Nanobody variants against an archaeal DUF3860 domain-containing protein

The surface covered by the nanobody (VHH) on this archaeal DUF3860 domain-containing protein takes in the end of a helix, the short loop that follows it, and a neighbouring patch of beta strands. All structures and binding effects described here come from computation, and none has been measured.

Target sequence, which may be one domain of the protein: MGRRWNEERRRNHQQAEWIVAWLRDNGPASIRQIVTALNGAGREVKAHIIQRALLKSPFVAKAGETNLDGEIHSLWVFSAD

Starting nanobody sequence: EVQLVESGGGLVQPGRSLTLSCAASGFTVSSNNMGWYRQAPGKQRELVAAILGGSTAYADSVKGRFTISRDNAKNSIYLQMNSLRPEDTALYYCAAFPGSGGGNYWGQGTQVTVSS

Residues are numbered sequentially along each chain, without an antibody numbering scheme. In the starting model, binder Asn104, Gly99 and Asn33 form hydrogen bonds to the backbone of target Arg24, Asp25 and Asn26, respectively, and binder Phe97 lies against target Asn26 and Gly27. Binder Leu47, Ala50 and Leu52 gather around Pro28 in the target loop. On the strand side, binder Thr56 and Tyr58 hydrogen-bond to target Thr66 and Glu65, and binder Lys63 makes a salt bridge with that glutamate.

Each mutant is built on and compared with the template, meaning the best design so far, which at first is the starting nanobody.

Changing Phe97 to Lys in CDR3 sends computed binding sharply down. The phenyl ring rests against target Asn26 and Gly27, where the helix gives way to the loop. Lysine replaces this flat surface with a flexible, charged chain, which probably covers the backbone less well, and the mutant cannot be placed reliably on the target.

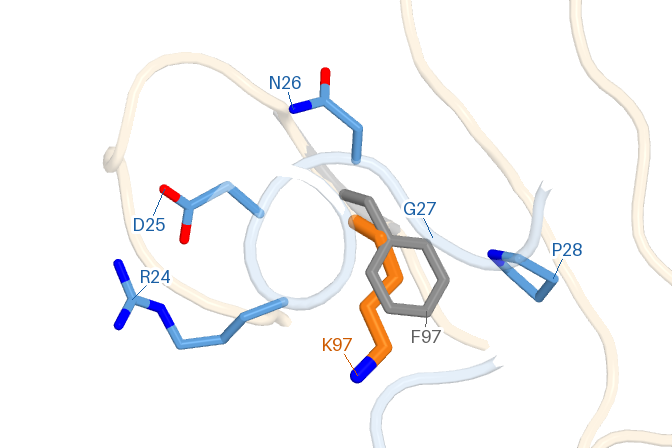
Phe97 to Lys on the template's pose, with the old side chain gray, the new one orange and target Arg24 through Pro28 blue. Each close-up shows one of several predicted models, with close polar atoms joined by dashes; the text counts only contacts that most of the models share.

The Asn104 to Leu mutant, also in CDR3, is a far poorer predicted binder. Asparagine hydrogen-bonds to the backbone of target Arg24. Leucine is similar in size but has no polar group on its side chain, so loss of that bond may explain why no dependable complex emerges.

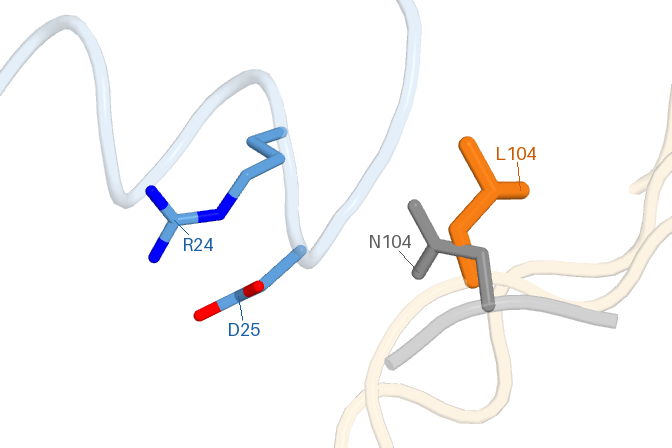
Asn104 to Leu beside target Arg24 and Asp25.

With Gly99 to His and Gly101 to Tyr together in CDR3, predicted binding is greatly reduced. In the template, Gly99 makes a main-chain hydrogen bond with the backbone of target Asp25, while Gly101 only brushes that residue. The mutant has no well-defined binding mode. Bulky rings could crowd or reshape this glycine-rich loop, but their separate effects are unknown.

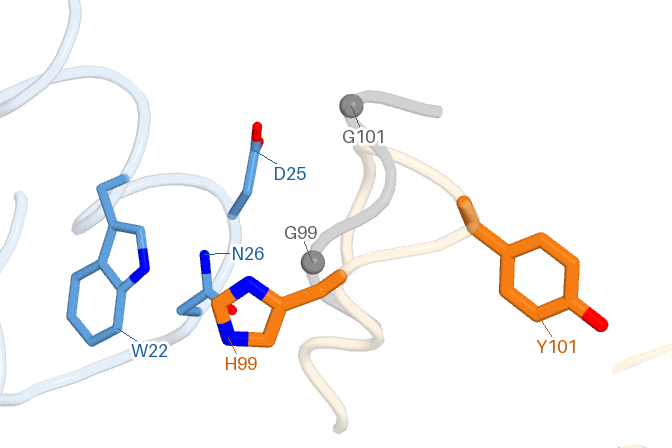
Gly99 to His and Gly101 to Tyr on the template's pose, near target Trp22, Asp25 and Asn26.

Pairing Ala57 to Asn in CDR2 with Gly99 to Glu has a strongly negative predicted effect. The alanine sits against target Thr66 and Leu75, and the glycine bonds to Asp25, whereas the mutant's position is uncertain. A larger polar group beside the target leucine and an added negative charge near the aspartate are both plausible causes.

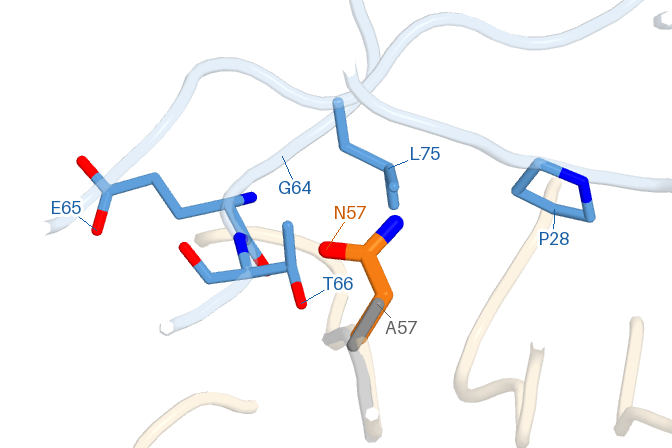
Ala57 to Asn on the template's pose, with target Pro28, Gly64, Glu65, Thr66 and Leu75.

Computed binding goes down steeply for Phe97 to Arg. No trustworthy arrangement replaces the one in which the ring meets target Asn26 and Gly27. Arginine does have a planar group, but it is charged and sits on a long, flexible stem, which appears to suit this spot poorly, as lysine does.

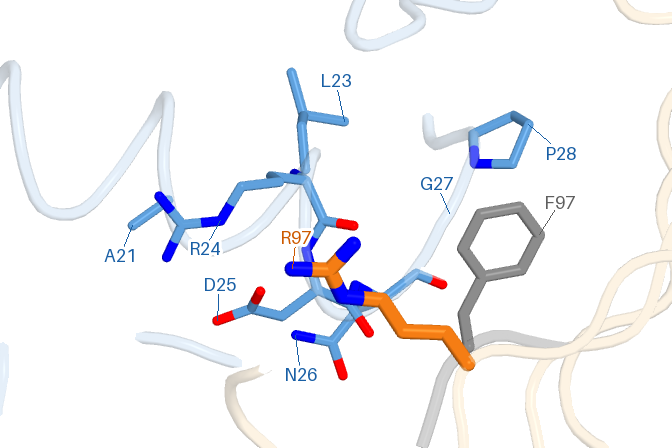
Phe97 to Arg on the template's pose, with target Ala21 and Leu23 through Pro28.

In CDR1, Asn33 to Gln gives a much poorer predicted binder. The asparagine hydrogen-bonds to the backbone of target Asn26, and with glutamine the model finds no convincing fit. Because the amide is retained and only a methylene is added, the bond probably depends on the exact reach of the side chain.

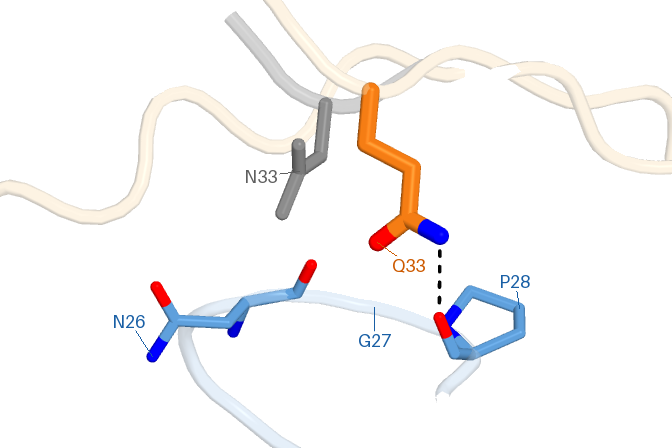
Asn33 to Gln next to target Asn26, Gly27 and Pro28.

Predicted binding is reduced by Ala57 to Leu. Alanine fits against target Thr66 and Leu75, but the mutant sits differently on the target, with its leucine only grazing Ala63 and Val77. The shift suggests that the original arrangement has little room for a larger side chain here, even a hydrophobic one. The starting nanobody remains the template.

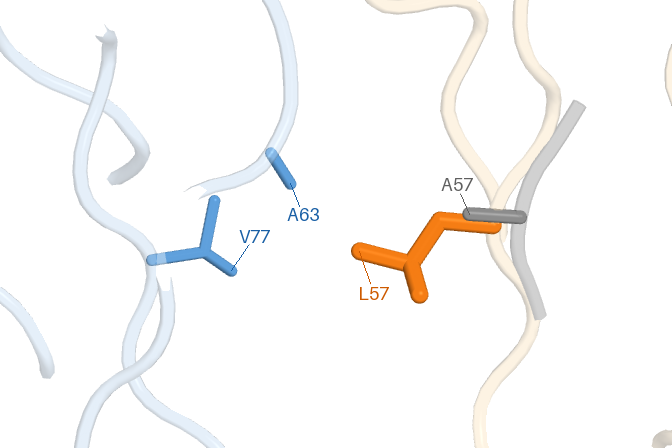
Ala57 to Leu near target Ala63 and Val77, with the template laid onto the mutant's pose.

Changing Leu52 to Lys in CDR2 makes computed binding go up. Leucine lies against target Pro28, whereas lysine makes only light contact with target Trp22 and Gln33. Binder Phe97 meanwhile extends its contact to Pro28. The benefit may come from this fuller seating of the ring, or from placing a polar side chain at the rim of the interface. This mutant becomes the template.

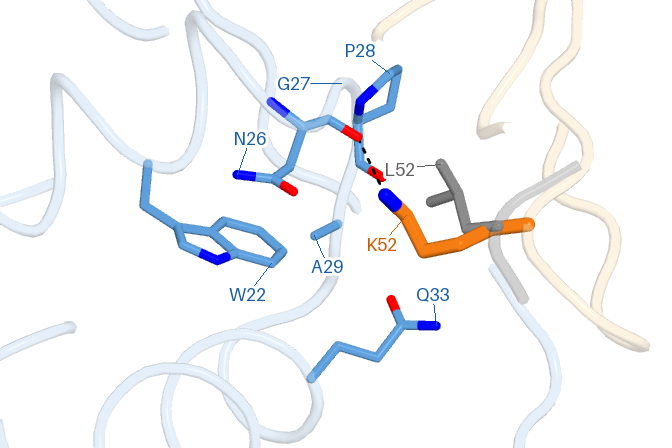
Leu52 to Lys among target Trp22, Asn26 through Ala29, and Gln33.

The predicted effect of Tyr58 to Ala in CDR2, combined with Gly99 to Phe, is strongly negative. Both original residues form backbone-to-backbone hydrogen bonds, to target Glu65 and Asp25 respectively, and the mutant has no reliable placement. Such bonds need no particular side chain, but they do need the right local conformation, which either substitution could disturb.

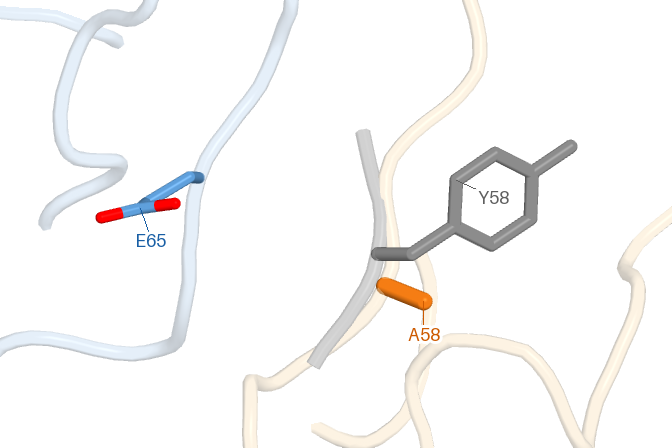
Tyr58 to Ala beside target Glu65.

Gly99 to Leu, made alone, greatly reduces predicted binding. The template's backbone bond to target Asp25 gives way to an ill-defined complex. Glycine permits close approach and backbone angles that are difficult for other residues, and CDR3 probably needs one or both of these properties to meet the end of the helix.

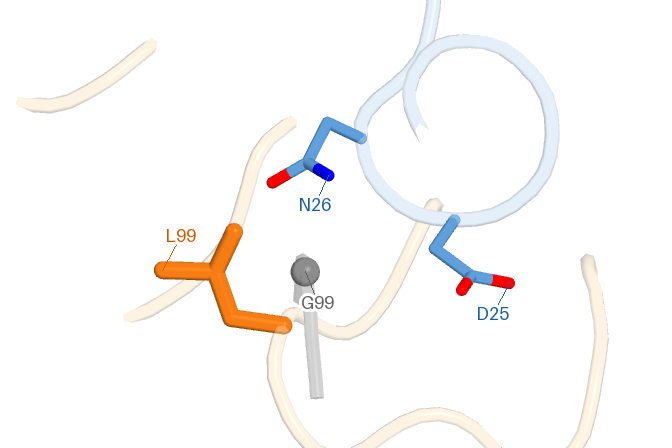
Gly99 to Leu beside target Asp25 and Asn26.

A mutant carrying Asn33 to Met and Tyr58 to Phe is a far poorer predicted binder. In the current template, Asn33 both rests against target Asn26 and bonds to its backbone, while Tyr58 pairs with Glu65. The mutant's contacts cannot be assigned with confidence. Methionine lacks the hydrogen-bonding amide and is the likelier cause on chemical grounds, although this pair does not separate the two substitutions.

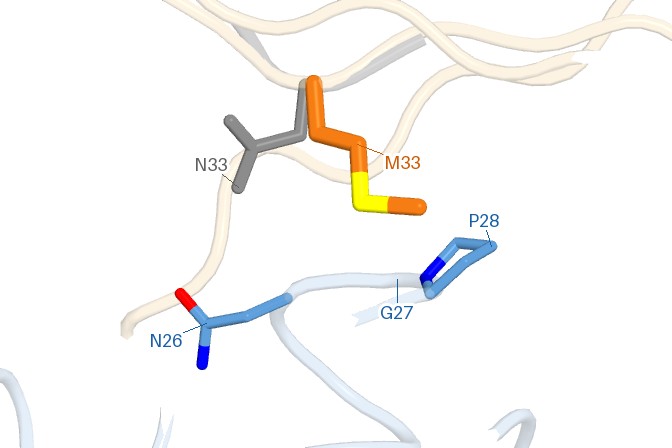
Asn33 to Met on the template's pose, with target Asn26, Gly27 and Pro28.

For Ser100 to Ile in CDR3, computed binding goes far down. Serine has no persistent contact with the target, so a lost contact does not explain why the mutant lacks a clear binding mode. One possibility is that a bulky, beta-branched residue distorts the loop next to binder Gly99.

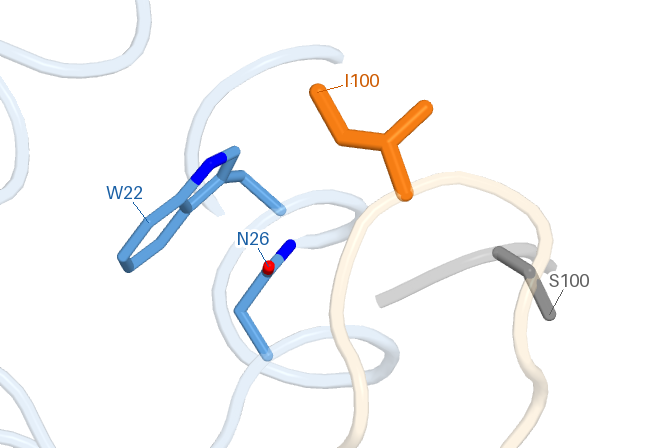
Ser100 to Ile with target Trp22 and Asn26.

Phe97 to Leu has a large negative predicted effect. The ring now spans target Asn26, Gly27 and Pro28, and the leucine version yields no credible complex. Leucine is nonpolar and adds no charge, so hydrophobicity alone seems insufficient, and the breadth and flatness of the ring probably matter.

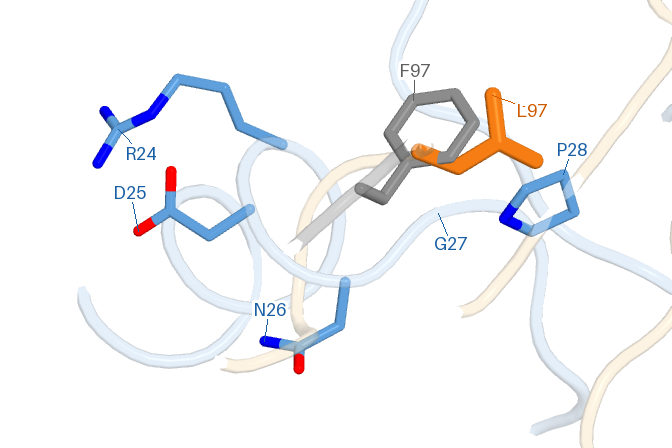
Phe97 to Leu on the template's pose, against target Arg24 through Pro28.

With Asn32 to Phe in CDR1 and Tyr58 to Phe together, predicted binding is improved. Binder position 32 has no lasting target contact before or after, and Phe58 keeps the backbone bond to target Glu65. The contacts therefore do not explain the gain, and neither substitution can be credited alone. Phe58 is at least tolerated here, which points further toward Met33 as the problem in the earlier pair. Both substitutions join Lys52 in the template.

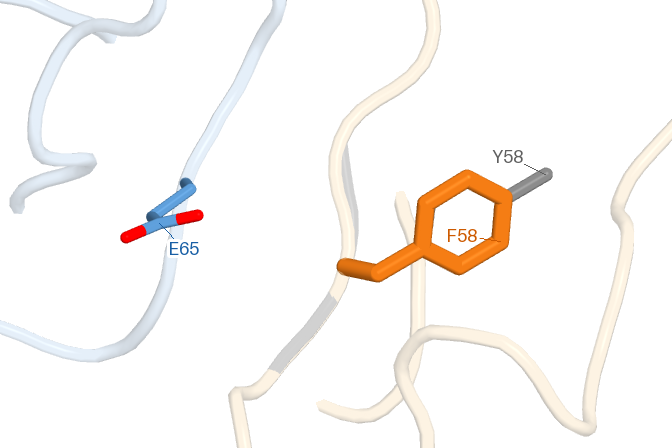
Tyr58 to Phe beside target Glu65.

The Ala57 to Gly mutant is a better predicted binder. Alanine's packing against target Thr66 and Leu75 is replaced by glancing contact with Glu65, Thr66 and Leu75. Removing the methyl group may let the flanking binder residues, Thr56 and Phe58, settle into their hydrogen bonds with the target strand. A shortage of space would also fit the poorer results with leucine and with the asparagine-containing pair. Gly57 is carried forward.

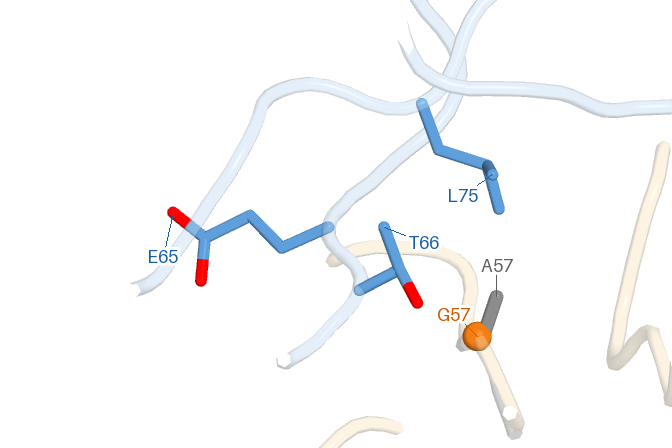
Ala57 to Gly facing target Glu65, Thr66 and Leu75.

Computed binding goes down sharply with Gly99 to Arg. The backbone bond to target Asp25 is lost, and the arginine merely skims target Asn26. A new hydrogen bond appears between binder framework Gln44 and target Asp81, but evidently does not compensate. As with leucine, adding a side chain here seems to keep the loop from meeting the helix properly.

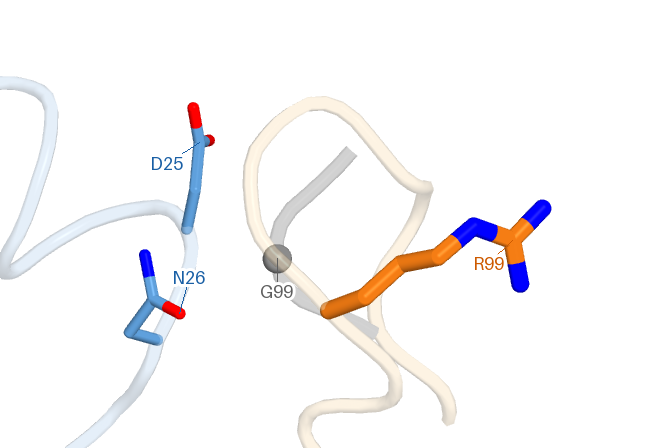
Gly99 to Arg near target Asp25 and Asn26.

Phe97 to Ser leaves predicted binding greatly reduced. Small, polar serine offers little of the surface that phenylalanine lays across target Asn26, Gly27 and Pro28, and the mutant's orientation on the target is unresolved. Together with lysine, arginine and leucine, it supports a need for the aromatic ring.

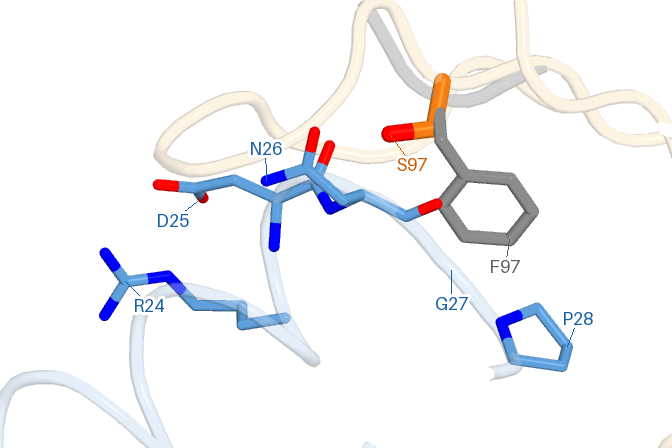
Phe97 to Ser on the template's pose, with target Arg24 through Pro28.

Combining Ala59 to Ile in CDR2 with Phe97 to Leu produces a much poorer predicted binder. Ala59 has only marginal contact with target Ala63 and Gly64, while Phe97 covers the junction of helix and loop, and no dependable complex is modelled once both change. Leu97 was already damaging alone and could account for the result, so the effect of Ile59 remains unknown.

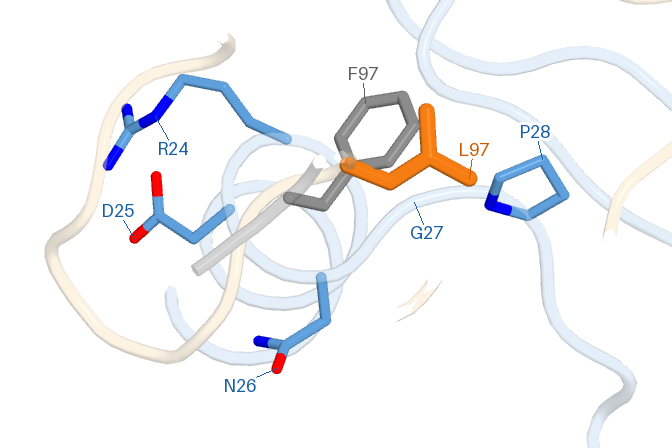
Phe97 to Leu in the double mutant, laid onto the template's pose with target Arg24 through Pro28.

The best design overall carries Asn32 to Phe, Leu52 to Lys, Ala57 to Gly and Tyr58 to Phe. It is a far better predicted binder than the starting nanobody, and its interface is modelled with confidence.

Final nanobody sequence: EVQLVESGGGLVQPGRSLTLSCAASGFTVSSFNMGWYRQAPGKQRELVAAIKGGSTGFADSVKGRFTISRDNAKNSIYLQMNSLRPEDTALYYCAAFPGSGGGNYWGQGTQVTVSS

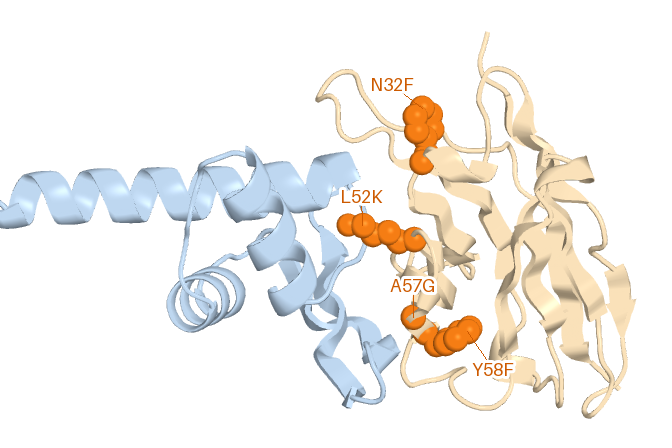
The whole final complex, with the target pale blue, the binder pale orange and the side chains that differ from the start as orange spheres.

The predictions favor a binder that closely matches this target's exposed backbone. At the helix end, target Arg24 through Asn26, they favor short amide side chains at binder positions 33 and 104 and glycine at 99, each making a hydrogen bond to the target's main chain. Phenylalanine is preferred at binder position 97, where it covers target Asn26 through Pro28. Along the strand, the favored arrangement has glycine at binder position 57, between Thr56 and an aromatic residue at 58, which bond to target Thr66 and Glu65. Lysine is preferred to leucine at 52, while Phe32 and Phe58 are supported only as a pair.

The final model also uses binder Leu47 against target Pro28, Ala63, Leu75 and Val77, binder Ala50 against Pro28, and the salt bridge from binder Lys63 to target Glu65, which has the like-charged binder Asp60 close by. These positions were not varied, so their preferences are untested. The predictions argue against replacing the ring at binder position 97 with a charged, aliphatic or small residue, adding a side chain at 99, lengthening Asn33, or putting a large hydrophobic residue at 57, 100 or 104.